# Fitting a nanobody to NocQ

Target, NocQ from Actinomycetes (possibly a single domain of it): MSETAKTSRTARSSKLVSKVYNAAYKVGFSPWDLGPPMPELVALIEGPDRLAPGRALDLGCGTGGKSIYLAEHGWSVTGADIAPEALRRARKRAGDAGVDVEFVECDLVDIPAGALGGPYDFLLDFGCSHSLRDEAKARYAEGVAGVAAPGATLYLYAFTKGPLSVRPEEIDTAFAPHWDLVSAVPGSVRRTPDAGPMWYRMTRRAA

Starting nanobody: DVQLQASGGGSVQAGGSLRLSCVASQNIDRFASMGWYRQVPGSQRERVALIFPDGATYAGSVEGRFTISRDNAKNSIYLQMNNLKPEDSAVYYCRALSEEGYWGQGTQVTVSS

Predicted starting complex, target first:
Amino acid sequence: MSETAKTSRTARSSKLVSKVYNAAYKVGFSPWDLGPPMPELVALIEGPDRLAPGRALDLGCGTGGKSIYLAEHGWSVTGADIAPEALRRARKRAGDAGVDVEFVECDLVDIPAGALGGPYDFLLDFGCSHSLRDEAKARYAEGVAGVAAPGATLYLYAFTKGPLSVRPEEIDTAFAPHWDLVSAVPGSVRRTPDAGPMWYRMTRRAA
Amino acid sequence: DVQLQASGGGSVQAGGSLRLSCVASQNIDRFASMGWYRQVPGSQRERVALIFPDGATYAGSVEGRFTISRDNAKNSIYLQMNNLKPEDSAVYYCRALSEEGYWGQGTQVTVSS
């Protein structure tokens, strides 16, 4: 199977997702992407037990709000997303904010060697992986581990109820090969009705 | 503040069974997950099984042989360990996950050939 053919099959499923998100971004409709950082993320970055800044990867970064937030708090940030219009807006927002963030168009299910750099000390998944089917979610978790430093933190937000939900056991199943689950807590909601949001904190195991 | 009391360890020959119990000092409904980890001297603790409100996960090395269960009325979780192998020998720890991971005291499991 040629690299182009393999990319096309993976990109066909991811391309549909990219087209839907990209169309929404073009008309300014991105509720998943807007608003201030969630309180749980603020506590992790600014609170009394905050992580020491290092290299951060914002997985499914959208228009860059969280990437910019991390950069403003001392992180060296790469933002990755499959939606080109989102990244165009993200680059503008970062420039307007006076921060330096690298934005990369990438299919996170099948990360090409060297495409994202690394290793990263902190990885943020805010609603990125929840739509992936089981096999793709497992490949995502393995690929993300491949760019994470040993001991890195992955902080993942996902709903447990509704159409784009994922159950906690599906998260643990997909990530446990390379990640230790450290905490799992209900997350703050941005809207009603309650979608059962959860934050999962995982640590990249040393080899 | 959260106390987890594990019990049920012991010695058994290969192919045997043991059942571990863990009693929490608080209502276990408050935790997003509870489960069992194990540790061999000189190694990190490794996940054995986790139970969530609607399902459970297992390490590949124990899947099909171990079963985690929960009894909310008794604030307890259990690990039924069947077809035990010498490589299952370890100290087993109960864990409860919320904003932090709480640990119980370990219980030794020893499986001899």

The site on NocQ combines a helical patch, including P168, E169 and D172, with a strand running from D180 to V185 and nearby loop residues. The nanobody starts with CDR2 against the helix and with CDR1 and CDR3 against the strand. Numbering is sequential along each chain and follows no antibody scheme.

All structures and binding effects here are computed predictions, not experimental findings. Each trial is compared with the parent, meaning the best design so far.

## CDR3 at the strand

Problem 1. For predicted binding to NocQ, is L97→Y an upgrade or a downgrade?

Solution. A large downgrade. In the parent, L97 of CDR3 rests against target L181 and V182, whereas the variant has no reliable bound position. Tyrosine's larger, polar-tipped ring may fit this aliphatic patch poorly.

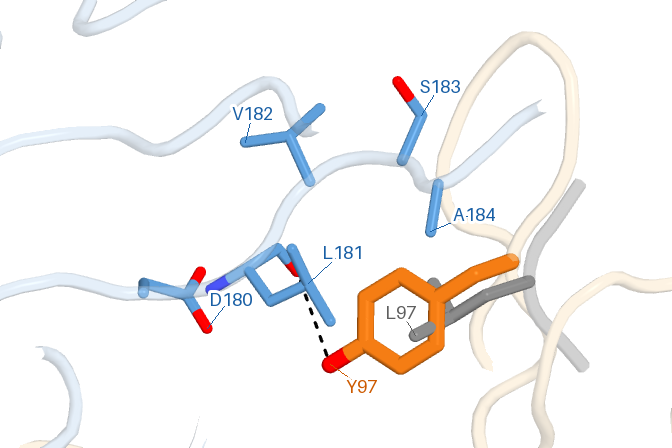
L97→Y beside target D180 to A184, with the old side chain in gray, the new one in orange and target residues in blue. Each close-up shows one of several predicted models, with close polar atoms joined by dashes; the text goes by what most predictions agree on, which may be fewer bonds.

Problem 2. Is the S98→G variant predicted to bind more strongly than the parent?

Solution. No, more weakly. S98 makes a backbone-to-backbone hydrogen bond with target A184, and the variant cannot be placed with confidence. Glycine could form the same bond, so added flexibility in this version of CDR3 is a possible cause.

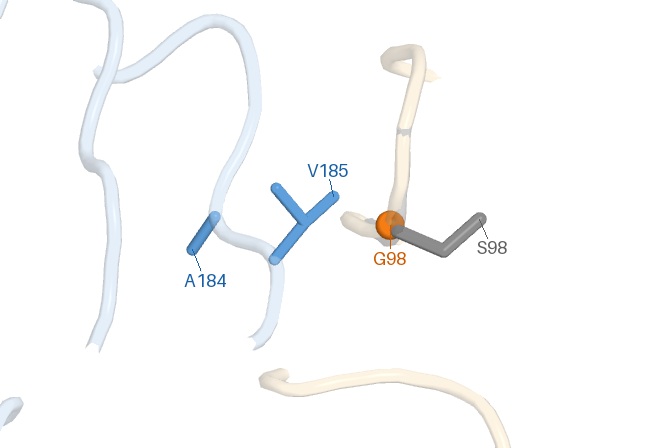
S98→G beside target A184 and V185.

## Across helix and strand

Problem 3. Indicate whether A32→L + F52→L + T57→K + L97→V raises, lowers or preserves predicted binding.

Solution. It lowers it sharply. On the target strand, binder A32 contacts A184 and binder L97 contacts L181 and V182. In CDR2, F52 covers target P168, E169, D172 and L181, while T57 hydrogen-bonds to D172. With all these side chains reshaped, no dependable complex emerges, and the loss cannot be assigned to any one replacement.

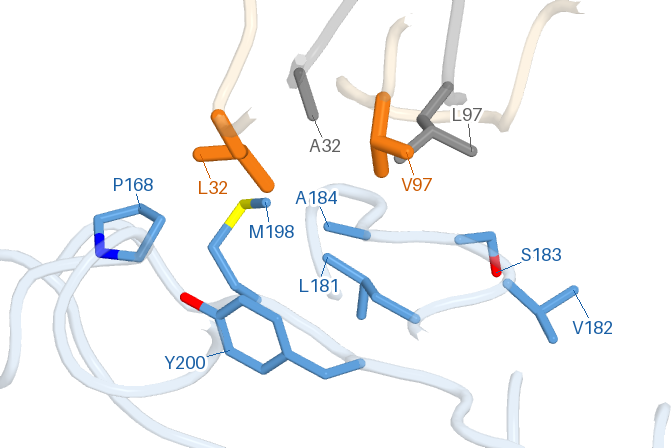
L97→V and A32→L near target P168, L181 to A184, M198 and Y200.

Problem 4. Does F52→K + R95→N + S98→E + E99→D make the nanobody bind better in the model?

Solution. No, predicted binding is much worse. The variant gives up the F52 ring on the helix and shortens R95, which reaches the backbone of target L181. It also adds a charge at position 98, beside target A184, while E99 only grazes the strand to begin with. Its placement is uncertain, and the effects cannot be separated.

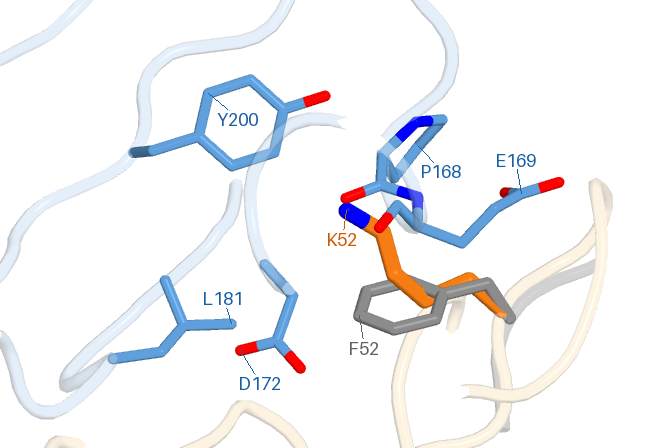
F52→K, overlaid on the parent's pose, with target P168, E169, D172, L181 and Y200.

Problem 5. Does F52→D + D54→Y + L97→A + S98→R leave predicted binding intact?

Solution. No, it impairs it severely. No trustworthy arrangement is found, so the parent's contacts are the only guide. Aspartate at 52 might be repelled by target E169 and D172, and alanine at 97 would offer less surface to target L181 and V182. The bulkier residues at 54 and 98 may also contribute.

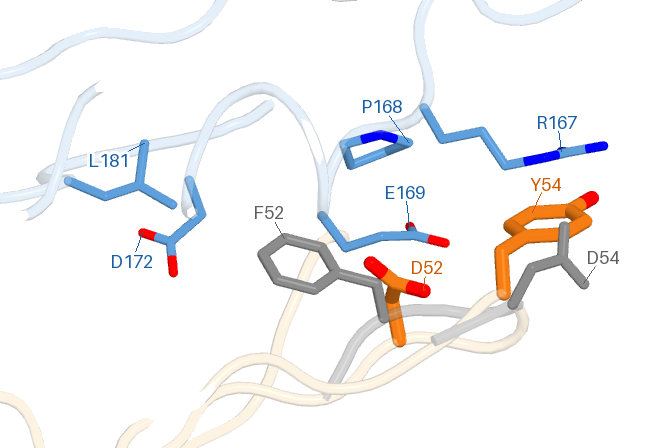
D54→Y and F52→D, overlaid on the parent's pose, with target R167 to E169, D172 and L181.

Problem 6. Is F52→V + D54→M + G55→H + G101→S a predicted upgrade or downgrade?

Solution. A steep downgrade. In the parent, D54 and G55 merely brush target E169, and G101 brushes target V182. F52 is far more engaged, which makes its loss a natural suspect, but the variant has no settled binding mode to confirm this.

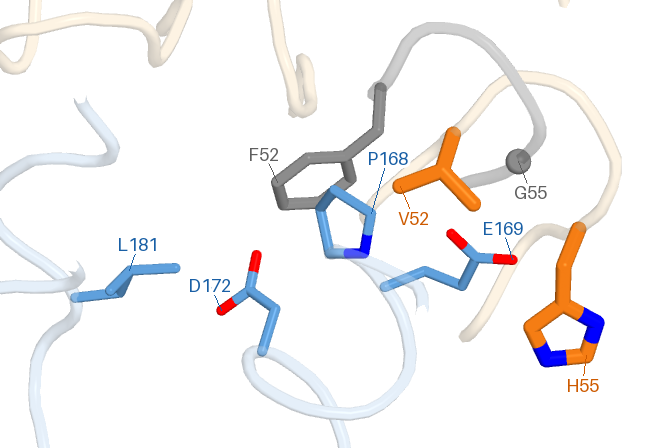
F52→V and G55→H near target P168, E169, D172 and L181.

## CDR1

Problem 7. Is the D29→S variant expected to be a stronger binder than the parent?

Solution. Yes, much stronger in the prediction, and it becomes the parent. Neither residue at 29 keeps steady contact with NocQ, but the interface shifts elsewhere. Binder A32 meets target P186, and binder S33 hydrogen-bonds to the A184 backbone as S98 lets go of it. R95 moves its hydrogen bond from the backbone of target L181 to that of V182. The benefit seems indirect, perhaps through loop shape or the removal of a negative charge.

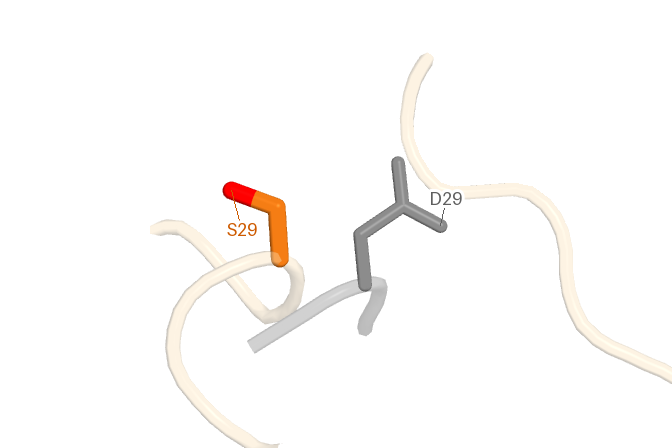
D29→S, with no target residue close enough to be drawn.

## CDR2 and CDR3

Problem 8. Does T57→S + L97→I + S98→G + E99→R raise, lower or preserve computed binding?

Solution. It raises it, and the whole set is carried forward. S57 keeps a hydroxyl and the hydrogen bond to target D172, and I97 keeps the packing against target L181 and S183. The backbone pairing with target A184 passes from binder position 97 to G98, and R99 settles against target V185. Framework Q44 and R45 gain hydrogen bonds to target A206 and R205, respectively, although the contacts gained in trial 7 disappear.

No single replacement can take the credit. S98→G is harmful alone in trial 2, so its effect is either context-dependent or outweighed here.

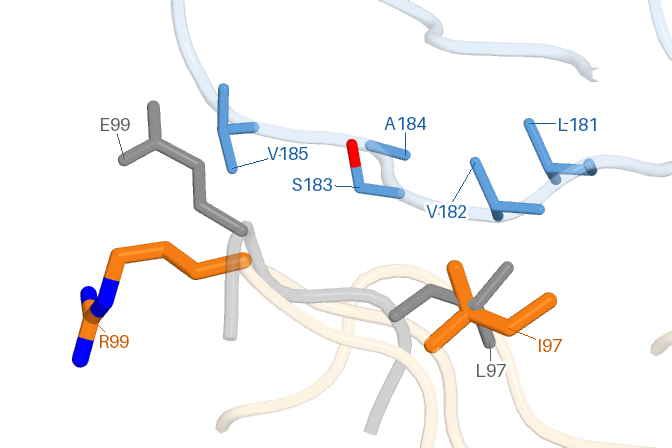
L97→I and E99→R along target L181 to V185.

Problem 9. Does L50→F + F52→L + D54→E + G98→A improve modelled binding?

Solution. No, it falls a long way. In the parent, L50 and D54 only skim the target, F52 lies on the helix and G98 pairs with target A184. Redistributing bulk in CDR2 or restricting the backbone at 98 could spoil that fit, but the variant's position is too uncertain to tell.

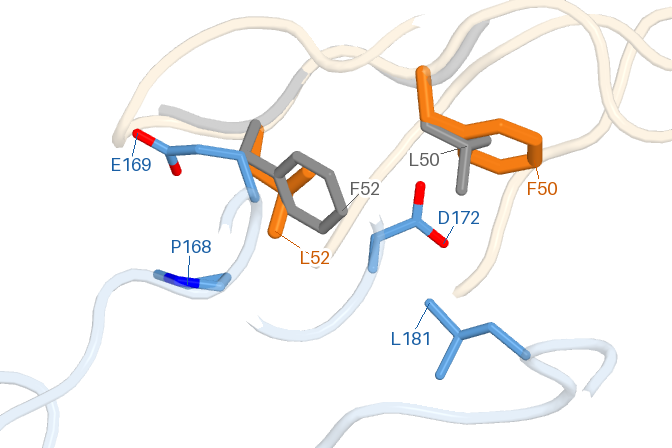
F52→L and L50→F, overlaid on the parent's pose, with target P168, E169, D172 and L181.

Problem 10. Does predicted binding remain intact after F52→V + D54→R + S57→G + R95→S?

Solution. No, it is badly impaired. Both the F52 ring and the S57 hydroxyl, which meet target D172, are removed, and no convincing complex results. Arginine at 54 might seem to suit nearby target E169, but it does not rescue this combination.

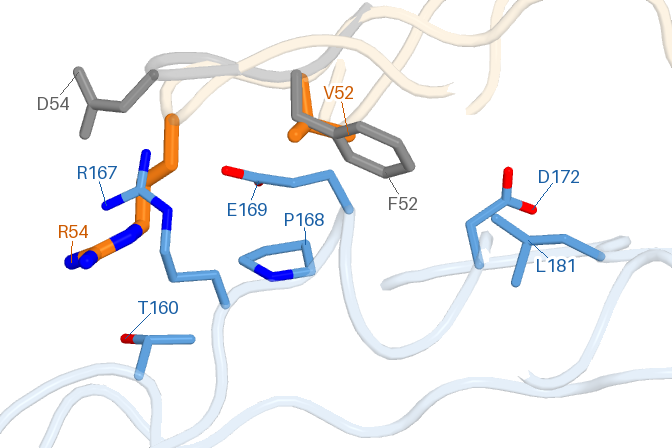
F52→V and D54→R, overlaid on the parent's pose, with target T160, R167 to E169, D172 and L181.

## Along the strand

Problem 11. For predicted binding, is I97→L an upgrade or a downgrade?

Solution. A downgrade, so I97 stays. Isoleucine lies against target L181 and S183, whereas leucine lies against L181 and V182. Binder R47 gains packing with target D172, but the framework hydrogen bonds to target R205 and A206 are lost. Because the two residues are isomers, shape probably matters, with isoleucine's branch near the backbone seating the nanobody more favorably.

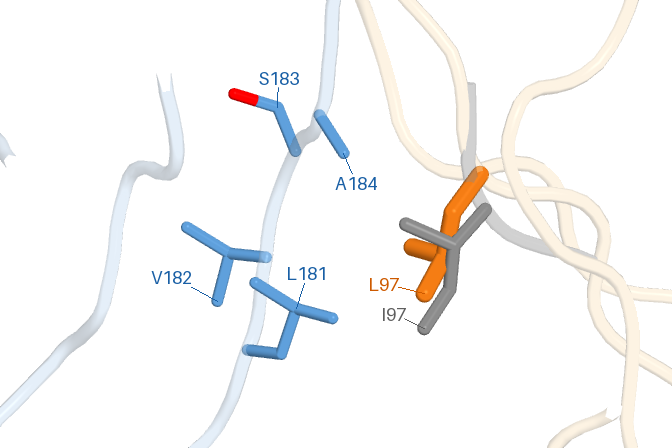
I97→L beside target L181 to A184.

Problem 12. Is the G101→A variant a stronger predicted binder than the parent?

Solution. Yes, and it becomes the parent. G101 hardly reaches target V182, while A101 both nestles against it and pairs with its backbone. The methyl group plausibly supplies nonpolar contact and steadies CDR3. Elsewhere, R95 gains a salt bridge to target D180, G98 hydrogen-bonds to target S183 and L50 meets target D172, while F52 loses its packing with target L181.

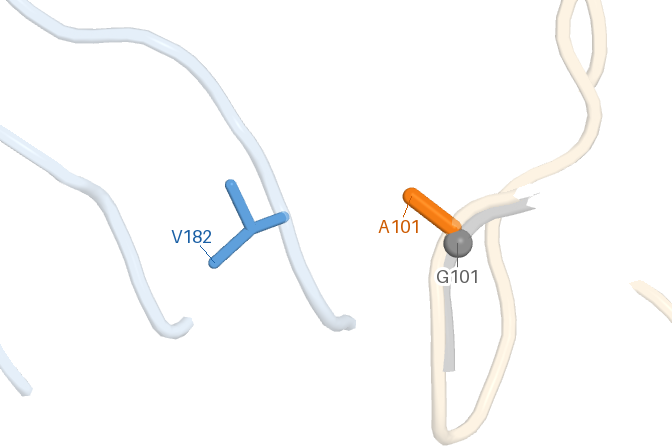
G101→A beside target V182.

## Around the helix

Problem 13. Indicate whether A32→Y raises, lowers or preserves modelled binding.

Solution. It lowers it greatly. A32 sits against target A184, and tyrosine extends further to P168, L181, M198 and Y200. However, binder Q44 and S57 lose their packing against target R205 and E169, respectively. The ring may wedge the partners out of alignment, so touching more of the target need not help.

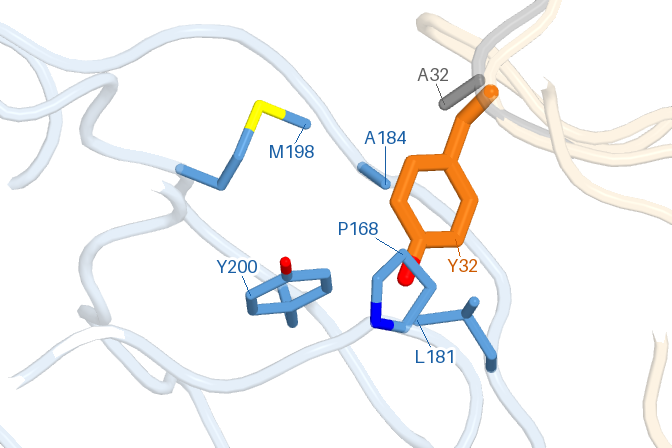
A32→Y among target P168, L181, A184, M198 and Y200.

Problem 14. Is L50→Y expected to make the nanobody bind better?

Solution. No, predicted binding is far worse. L50 presses against target D172, but the larger tyrosine only grazes D172 and L181. New contacts appear, including a hydrogen bond from binder Y37 to target D180, yet Q44 and R45 lose their hold on target R205 and A206. The nanobody seems to shift to accommodate the ring.

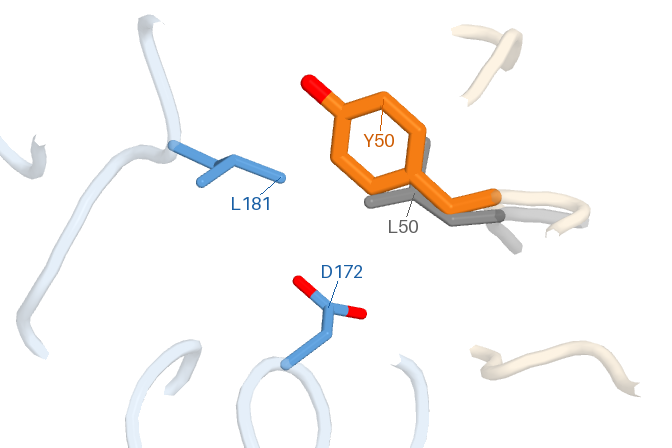
L50→Y near target D172 and L181.

Problem 15. Does A56→P leave predicted binding intact?

Solution. Yes, essentially untouched, and the parent is retained. Either residue makes only glancing contact with target E169. F52 regains target L181 and S57 hydrogen-bonds to target T173, while L50 slips off target D172. These changes appear to balance.

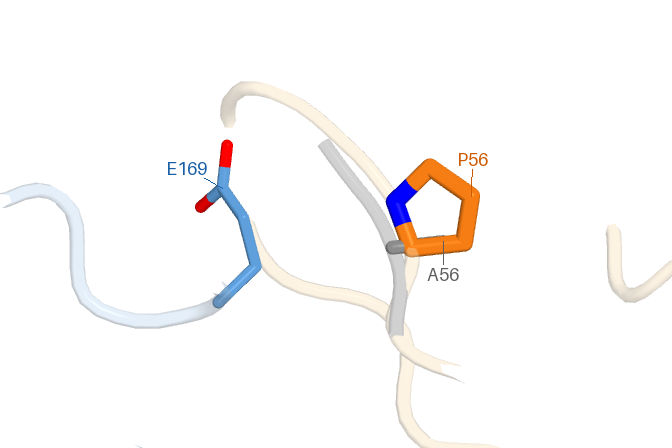
A56→P near target E169.

## The whole interface

The best design carries D29→S + T57→S + L97→I + S98→G + E99→R + G101→A and is predicted to bind far better than the starting nanobody.

Final sequence: DVQLQASGGGSVQAGGSLRLSCVASQNISRFASMGWYRQVPGSQRERVALIFPDGASYAGSVEGRFTISRDNAKNSIYLQMNNLKPEDSAVYYCRAIGREAYWGQGTQVTVSS

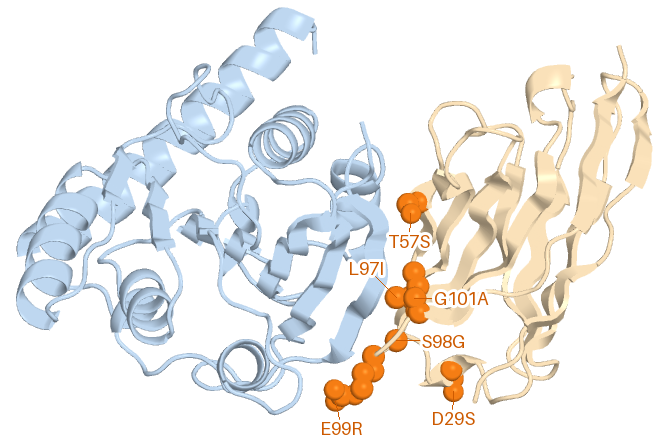
The final complex, with NocQ in pale blue, the nanobody in pale orange and side chains that differ from the start as orange spheres.

Along NocQ's strand, the predictions favor a CDR3 that combines backbone hydrogen bonds with compact nonpolar side chains: isoleucine over leucine at 97, and alanine over glycine at 101. R95 supplies a positive charge for target D180. G98 and R99 also line the strand, though neither has a separately demonstrated benefit. Away from direct contact, serine is strongly favored over aspartate at binder position 29.

At the helix, the favored design surrounds target D172 with positively charged R47, aliphatic L50, aromatic F52 and a small hydroxyl side chain at 57. Framework Q44 and R45 extend the interface to target R205 and A206.

The predictions argue against bulky tyrosine at binder positions 32, 50 and 97. They also suggest keeping F52, since every variant lacking it fares much worse, although always alongside other replacements.